Substitutions in an antibody Fv directed at an MbcA/ParS/Xre antitoxin

The target was an MbcA/ParS/Xre antitoxin family protein from Tahibacter.

Target sequence: MSAPPHQSNSAVLADLARQARTARGELQAAQEAFARRALTLYESLRIIDDSLVQLATHVLGNSVIASTWLCSRNHHLSQRTPLEVLMVGDREAVVNELMRLEHGVY

Starting Fv, numbered sequentially along each chain: VH: EVQLVQSGAEVKKPGSSVKVSCKASGYDIEDLIIHWVRQAPGQSLEWIGYIFHAIDLTDYNQKFKNRATLTVDNPTNTAYMELSSLRSEDTAFYYCVNLRSGISYWGQGTLVTVSS VL: DIQLTQSPSTLSASVGDRVTITCRASESVTEGGTNFLTWFQQKPGKAPKLLMYAASKLQSGVPSRFSGSGSGTEFTLTISSLQPDDFATYYCQQSDNFPFSFGQGTKVEVK

The two are predicted to dock like this:
Amino acid sequence: MSAPPHQSNSAVLADLARQARTARGELQAAQEAFARRALTLYESLRIIDDSLVQLATHVLGNSVIASTWLCSRNHHLSQRTPLEVLMVGDREAVVNELMRLEHGVY
Amino acid sequence: EVQLVQSGAEVKKPGSSVKVSCKASGYDIEDLIIHWVRQAPGQSLEWIGYIFHAIDLTDYNQKFKNRATLTVDNPTNTAYMELSSLRSEDTAFYYCVNLRSGISYWGQGTLVTVSS
Amino acid sequence: DIQLTQSPSTLSASVGDRVTITCRASESVTEGGTNFLTWFQQKPGKAPKLLMYAASKLQSGVPSRFSGSGSGTEFTLTISSLQPDDFATYYCQQSDNFPFSFGQGTKVEVK
């Protein structure tokens, strides 16, 4: 009945569920670390380009979302991050994307 | 201008799951920062998390981190909130809301009742 | 986590009264000169409605009898002359940091 070849599927599923919860917890911790680093970079960017930082914070609602946005791959920038776009000198593309989000309906 | 229309009321048993939908019109859902907020009857509001699909970003209040899942389906312009392992204290109105500086577009709310 | 405490929890008032509601944050919600504090109005059976943002900026379409002030950890919402439409529950909300949080609410009811 409980021999190894007849091991309960519920026992296997319970172990898989535990592994999944552990992996989710690790992902959440990594996301929190990423957000903290993004804020640090955002404060550095404020020194270089305060007007862009003010615009992004206004459009996106707070500095946590805005800094994460700056450092995240963006569907409208061909999966580049806004920071990468800034680094190659295309500030206008980043501003245009923020203005698109600000105005709402397209 | 942006309209968020949610799925209808749900009655659920403890231990089950619920999936609430939130369909956007007037704007592409991936470009909205969609927050999920709940309100137990007669009580204040509680933030669950948000999804910003244009950058594949999802984040949760730690209280819900192991039970809530936020997703977007672009073809139907619909956001979803799934809450698993339901308890009686999960009985609440659940709202999707596009919430940003000077802007707050709320869905009509979905009552989820968890009872034996 | 940033906790918001409103006072009073319930307020009985008459039409024409000046009403003041306070919101105290456990940590500053002011950053770079911007107050990440929003006021919502909610009537029974309806979703909350945005009233003010950035502590003091009046949302379009909201009557000028509503005003807001404060910075850091202390904020107030004032209704200069209460009208019948103003009997509702009011919530403050912070968006400075996650998790977003709401005050417990202030119910303004007929005296």

All structures and binding effects described here were predicted by computation, and none was measured.

1. The first design carried R100K in CDR-H3, where heavy-chain Arg100 had hydrogen-bonded to the backbone of target Leu101 and Glu102. Owing to this substitution, the predicted complex weakened greatly, and the starting Fv remained the running best. The lysine variant could not be placed on the target with confidence. Because the positive charge was preserved, the position probably depended on arginine's longer reach and the spread of hydrogen-bond donors across its guanidinium group.

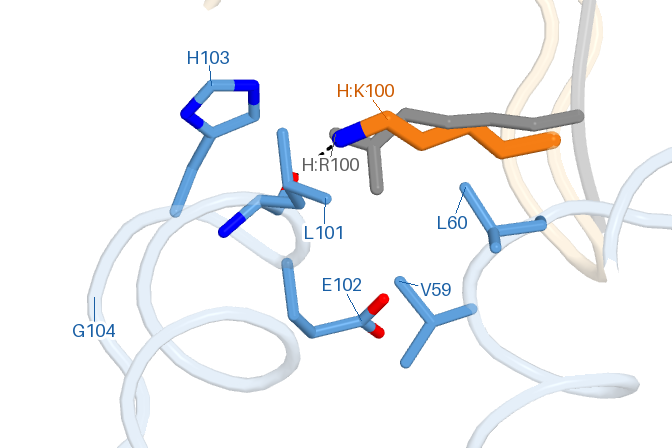
Heavy-chain R100K is shown with the old side chain in gray, the new one in orange and target residues, including Val59, Leu101 and Glu102, in blue. In every panel, a dashed line is a polar contact in that particular model; the text goes by what most predictions agree on, which may be fewer bonds.

2. This design combined heavy-chain L99Q in CDR-H3 with light-chain F98G in CDR-L3. The leucine had made no stable contact with the target, whereas the phenylalanine had rested against target Val64 and Ile65. In the predictions, the pair appeared to boost binding, and both entered the running best. Neither new residue engaged the target steadily. Elsewhere, heavy-chain Tyr27, Phe52 and Ile55 gained contact with target His103, Ile65 and Thr68, respectively, while heavy-chain Asp31 lost its hydrogen bond to target His76 and heavy-chain Ile55 left target Asn74. The interface may have settled into a better fit, but neither substitution could be credited alone.

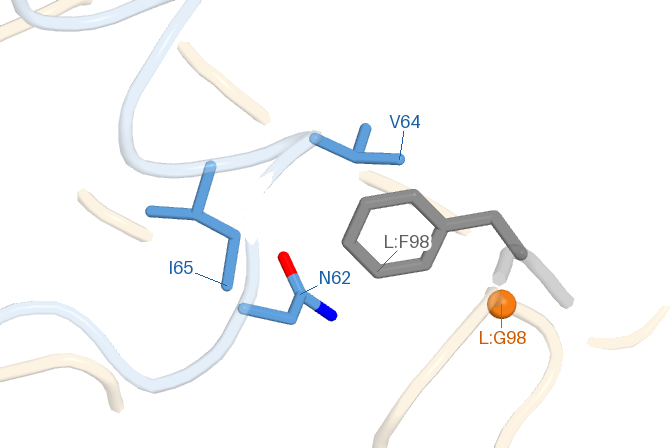
Light-chain F98G is shown with target Asn62, Val64 and Ile65.

3. Heavy-chain I55V shortened a CDR-H2 side chain that had lain against target Thr68, Trp69 and Ser72. With valine present, the binder's hold was predicted to loosen, so isoleucine was kept. Valine reached only target Trp69, and heavy-chain Tyr27 and Ile33 lost contact with target His103 and Ile65, respectively. The extra carbon of isoleucine probably helped to cover this stretch of helix.

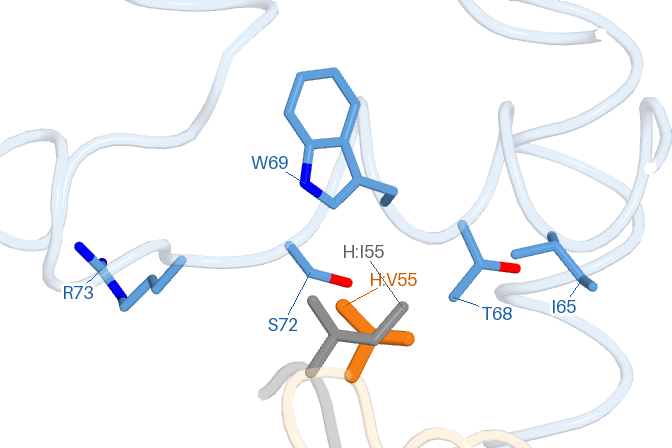
Heavy-chain I55V is shown with target Thr68, Trp69 and Ser72.

4. Heavy-chain I55L replaced the same isoleucine, packed against target Thr68, Trp69 and Ser72, with its isomer. As a result, the modelled complex weakened sharply, and the running best was unchanged. No reliable binding arrangement emerged. Leucine matches isoleucine in size but branches farther from the backbone, which suggested that shape mattered here as well as hydrophobic bulk.

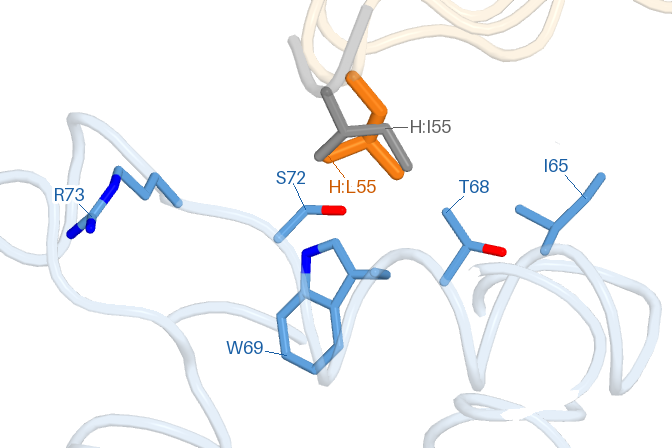
Heavy-chain I55L is shown with target Thr68, Trp69 and Ser72.

5. Heavy-chain D31P altered CDR-H1, where the aspartate had formed a salt bridge with target Arg100 and leaned on target Leu101. According to the calculations, the substitution appeared to compromise binding, and it was discarded. Proline only grazed those residues. Loss of the charge pair was a likely cause, although proline may also have constrained the loop unfavorably.

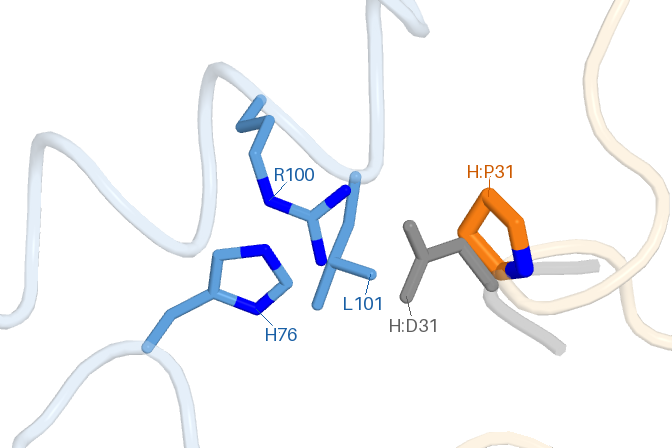
Heavy-chain D31P is shown with target His76, Arg100 and Leu101.

6. Light-chain D96L replaced a CDR-L3 aspartate whose backbone had hydrogen-bonded to target Asn62. With leucine in place, the predicted hold on the target tightened, and this design became the running best. The backbone bond persisted, while heavy-chain Ser101 lost a hydrogen bond to target His58. These contacts did not explain the gain, though removing a charge from beside the interface may have lowered the cost of shedding water.

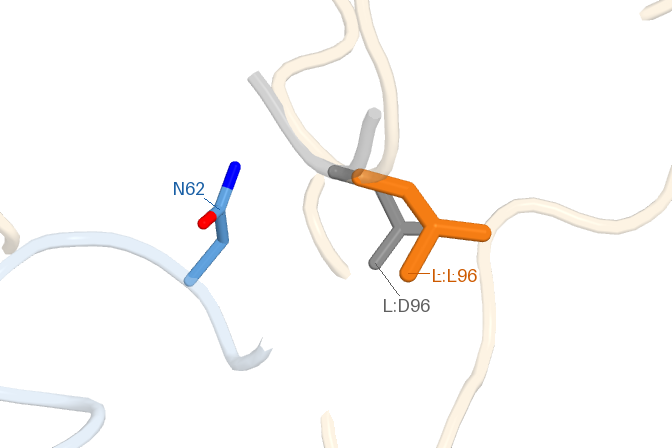
Light-chain D96L is shown with target Asn62.

7. Heavy-chain D31S put a small polar residue in place of the aspartate that had paired with target Arg100 and touched target Leu101. Owing to the change, the computed complex weakened, and aspartate was retained. Serine hydrogen-bonded to target Arg100 but no longer packed against the neighboring leucine, while heavy-chain Ser101 regained its bond to target His58. Together with the proline result, this implied that the site preferred a negative charge, for which a neutral hydrogen bond was an incomplete replacement.

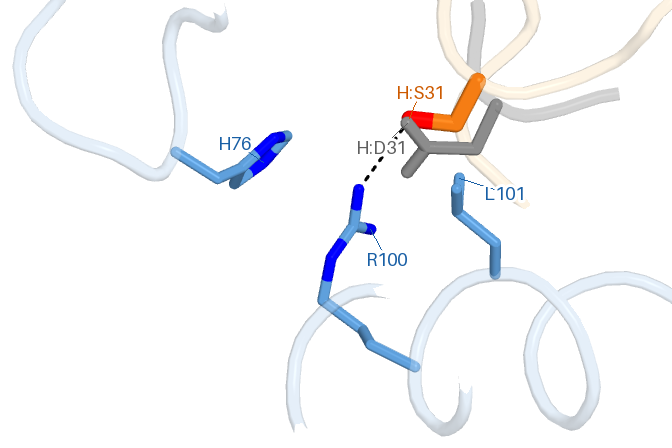
Heavy-chain D31S is shown with target His76, Arg100 and Leu101.

8. Heavy-chain E30W introduced a large aromatic group into CDR-H1, where glutamate had hydrogen-bonded to target His75. In the predictions, the substitution appeared neutral, and it was not carried forward. Tryptophan merely brushed the histidine. The original bond therefore seemed to contribute little, perhaps because water competed for it.

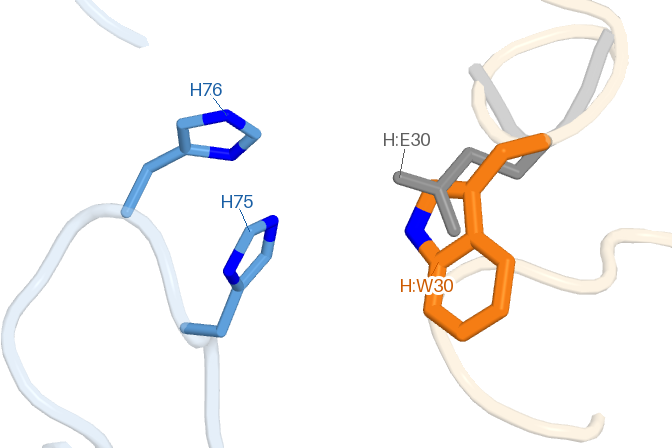
Heavy-chain E30W is shown with target His75 and His76.

9. Heavy-chain S101T added a methyl group to a CDR-H3 serine that had rested on target His58. Provided threonine was present, the binder's hold was expected to tighten, and the substitution joined the running best. Threonine kept the packing and also hydrogen-bonded to the backbone of that histidine. Its branched side chain may have held the hydroxyl in an orientation suited to this bond.

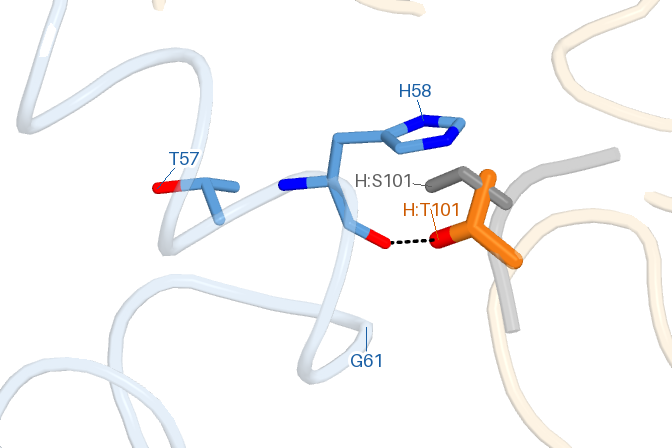
Heavy-chain S101T is shown with target Thr57, His58 and Gly61.

10. Heavy-chain A54M lengthened a CDR-H2 residue that had made only glancing contact with target Arg73. Owing to this substitution, the predicted complex strengthened, and the design became the running best. Methionine packed against target Leu101. Its long, flexible side chain probably buried hydrophobic surface that alanine could not reach.

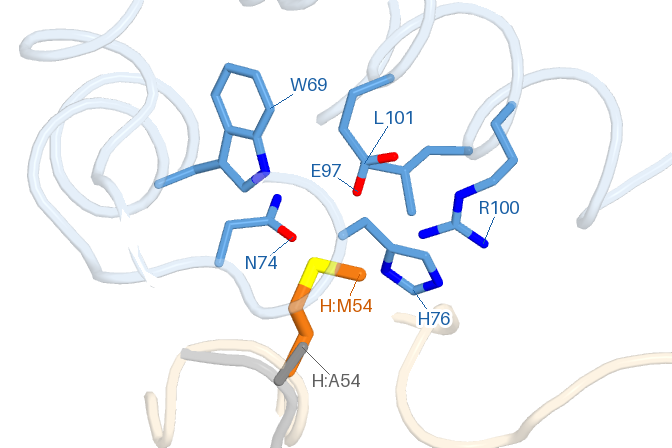
Heavy-chain A54M is shown with target Trp69, His76, Arg100 and Leu101.

11. Heavy-chain Y105F removed the hydroxyl from a CDR-H3 tyrosine that had hydrogen-bonded to the backbone of target Tyr106. As modelled, binding appeared essentially unaffected, and the running best kept tyrosine. Phenylalanine made no lasting contact with the target. The lost bond was presumably worth little more than the bonds its partners could form with water.

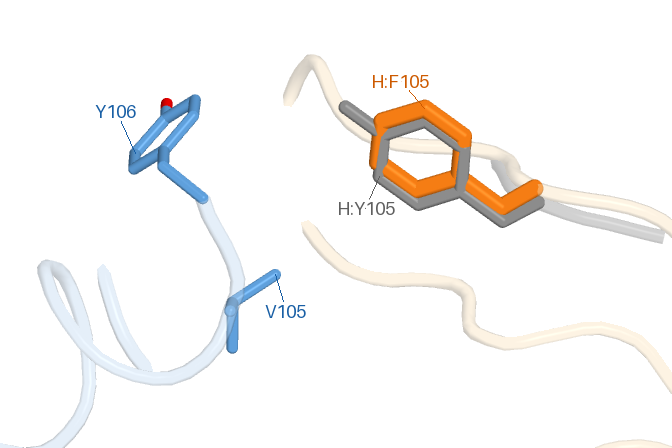
Heavy-chain Y105F is shown with target Val105 and Tyr106.

12. Heavy-chain I55P placed a cyclic residue where isoleucine had covered target Thr68, Trp69 and Ser72. With proline present, the predicted hold loosened severely, and the substitution was dropped. Proline still met target Trp69 and Ser72 but lost Thr68, while heavy-chain Met54 gained contact with target His75 and His76. These modest changes did not account for so large a loss, and strain in the loop may have contributed. Valine, leucine and proline together pointed to a specific preference for the length and branching of isoleucine.

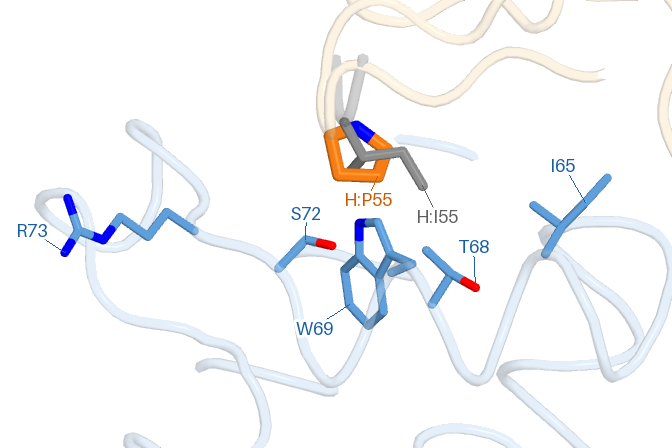
Heavy-chain I55P is shown with target Thr68, Trp69 and Ser72.

13. Heavy-chain Y27H exchanged the CDR-H1 ring that had lain against target Gly104 for a smaller one. After the exchange, the modelled complex was about as stable as before, and tyrosine stayed in the running best. Histidine preserved the packing and added hydrogen bonds to the backbone of target Gly104 and Val105. These bonds may only have repaid the cost of drawing polar groups out of water.

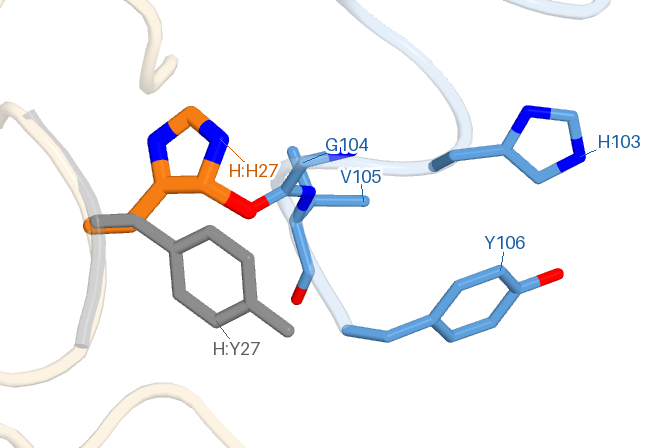
Heavy-chain Y27H is shown with target His103, Gly104, Val105 and Tyr106.

14. Heavy-chain R100Y replaced the CDR-H3 arginine, which in the running best hydrogen-bonded to the backbone of target Val59 and Glu102 and lay against target Val105. According to the predictions, the substitution appeared to compromise binding greatly, and arginine was retained. Tyrosine made only marginal contact with target Val59 and Leu101. Since neither lysine's charge nor tyrosine's bulk sufficed, the guanidinium group was probably needed to link backbone carbonyls from separate target helices.

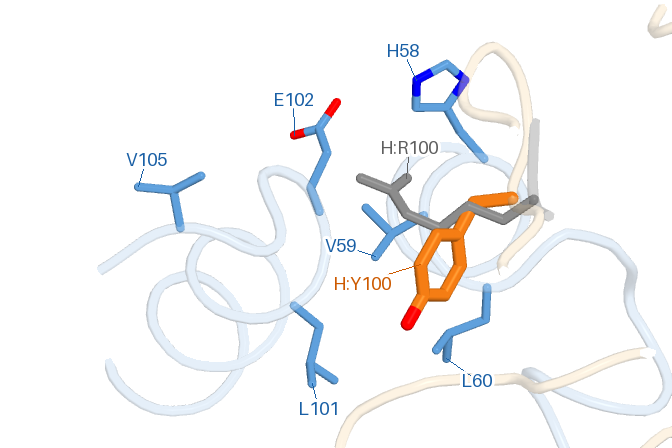
Heavy-chain R100Y is shown with target Val59, Leu101, Glu102 and Val105.

15. Light-chain N97S shortened a CDR-L3 residue that had scarcely reached target Asn62 and Val64. With serine present, the computed hold stayed much the same, and the running best did not change. Serine kept only a faint contact with target Asn62. Neither side chain seemed to engage the target closely enough to matter.

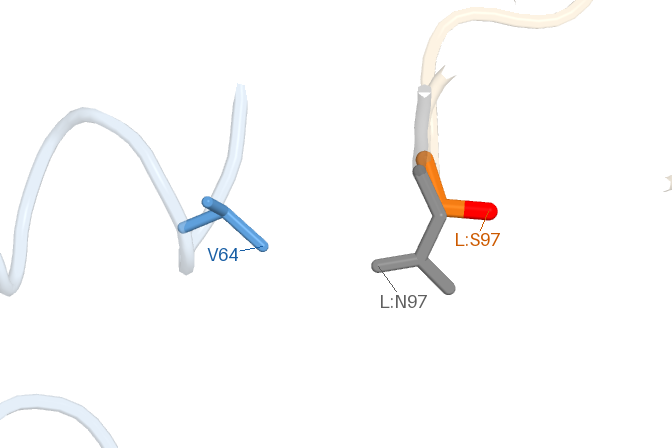
Light-chain N97S is shown with target Val64.

16. Heavy-chain L32N put a polar amide in CDR-H1, where leucine had packed against target Val105. Following the substitution, the predicted complex remained about as strong, and leucine was kept. Asparagine had no persistent target contact, and heavy-chain Tyr27 parted from target Gly104. Meanwhile, light-chain Glu31 gained a salt bridge with target Arg46, and the backbone of light-chain Gly32 hydrogen-bonded to target Gln54. The light-chain gains may have offset the heavy-chain losses.

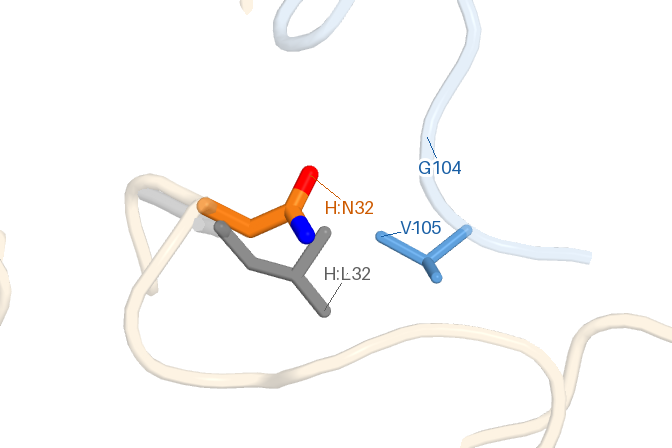
Heavy-chain L32N is shown with target Gly104 and Val105.

The best design overall was the tenth, which carried heavy-chain A54M, L99Q and S101T with light-chain D96L and F98G. It was predicted to bind far better than the starting Fv, and its interface was modelled with confidence.

Final sequence: VH: EVQLVQSGAEVKKPGSSVKVSCKASGYDIEDLIIHWVRQAPGQSLEWIGYIFHMIDLTDYNQKFKNRATLTVDNPTNTAYMELSSLRSEDTAFYYCVNQRTGISYWGQGTLVTVSS VL: DIQLTQSPSTLSASVGDRVTITCRASESVTEGGTNFLTWFQQKPGKAPKLLMYAASKLQSGVPSRFSGSGSGTEFTLTISSLQPDDFATYYCQQSLNGPFSFGQGTKVEVK

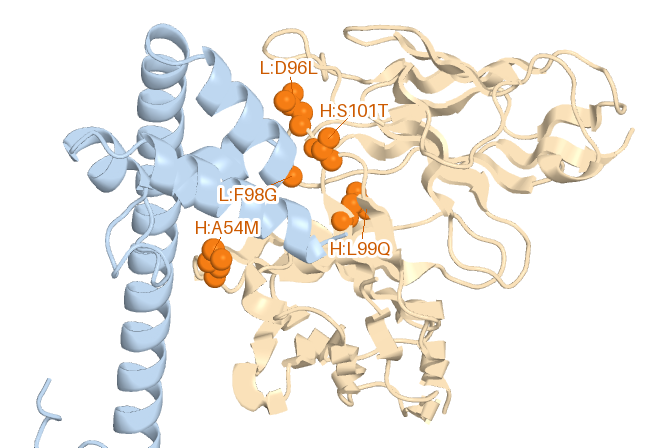
The whole final complex is shown with the target in pale blue, the binder in pale orange and the side chains that differ from the start as orange spheres.

Taken together, the predictions favored a binder that covered the target's hydrophobic helical surface and secured it with well-placed polar groups. Heavy-chain Ile33, Tyr50, Phe52 and Leu57 lay across target Leu60, Ile65, Thr68 and Trp69, although these binder positions were never varied. The clearest preferences in the heavy chain were arginine at position 100 to bond with the target backbone, isoleucine at 55 to fit against target Thr68, Trp69 and Ser72, and aspartate at 31 to pair with target Arg100. Predicted binding also benefited from methionine at heavy-chain 54, reaching target Leu101, and threonine at heavy-chain 101, engaging target His58. In the light chain, CDR-L3 held target Asn62 through its backbone, leucine was preferred to aspartate at 96, and glycine at 98 was favored in combination with heavy-chain Gln99.

Heavy-chain positions 27, 30, 32 and 105 and light-chain position 97 each tolerated the one alternative tried, so gaining or losing a hydrogen bond was not in itself a dependable guide. The changes that the predictions disfavored were removing the negative charge at heavy-chain 31 and replacing heavy-chain Ile55 or Arg100, even with such close relatives as valine, leucine or lysine.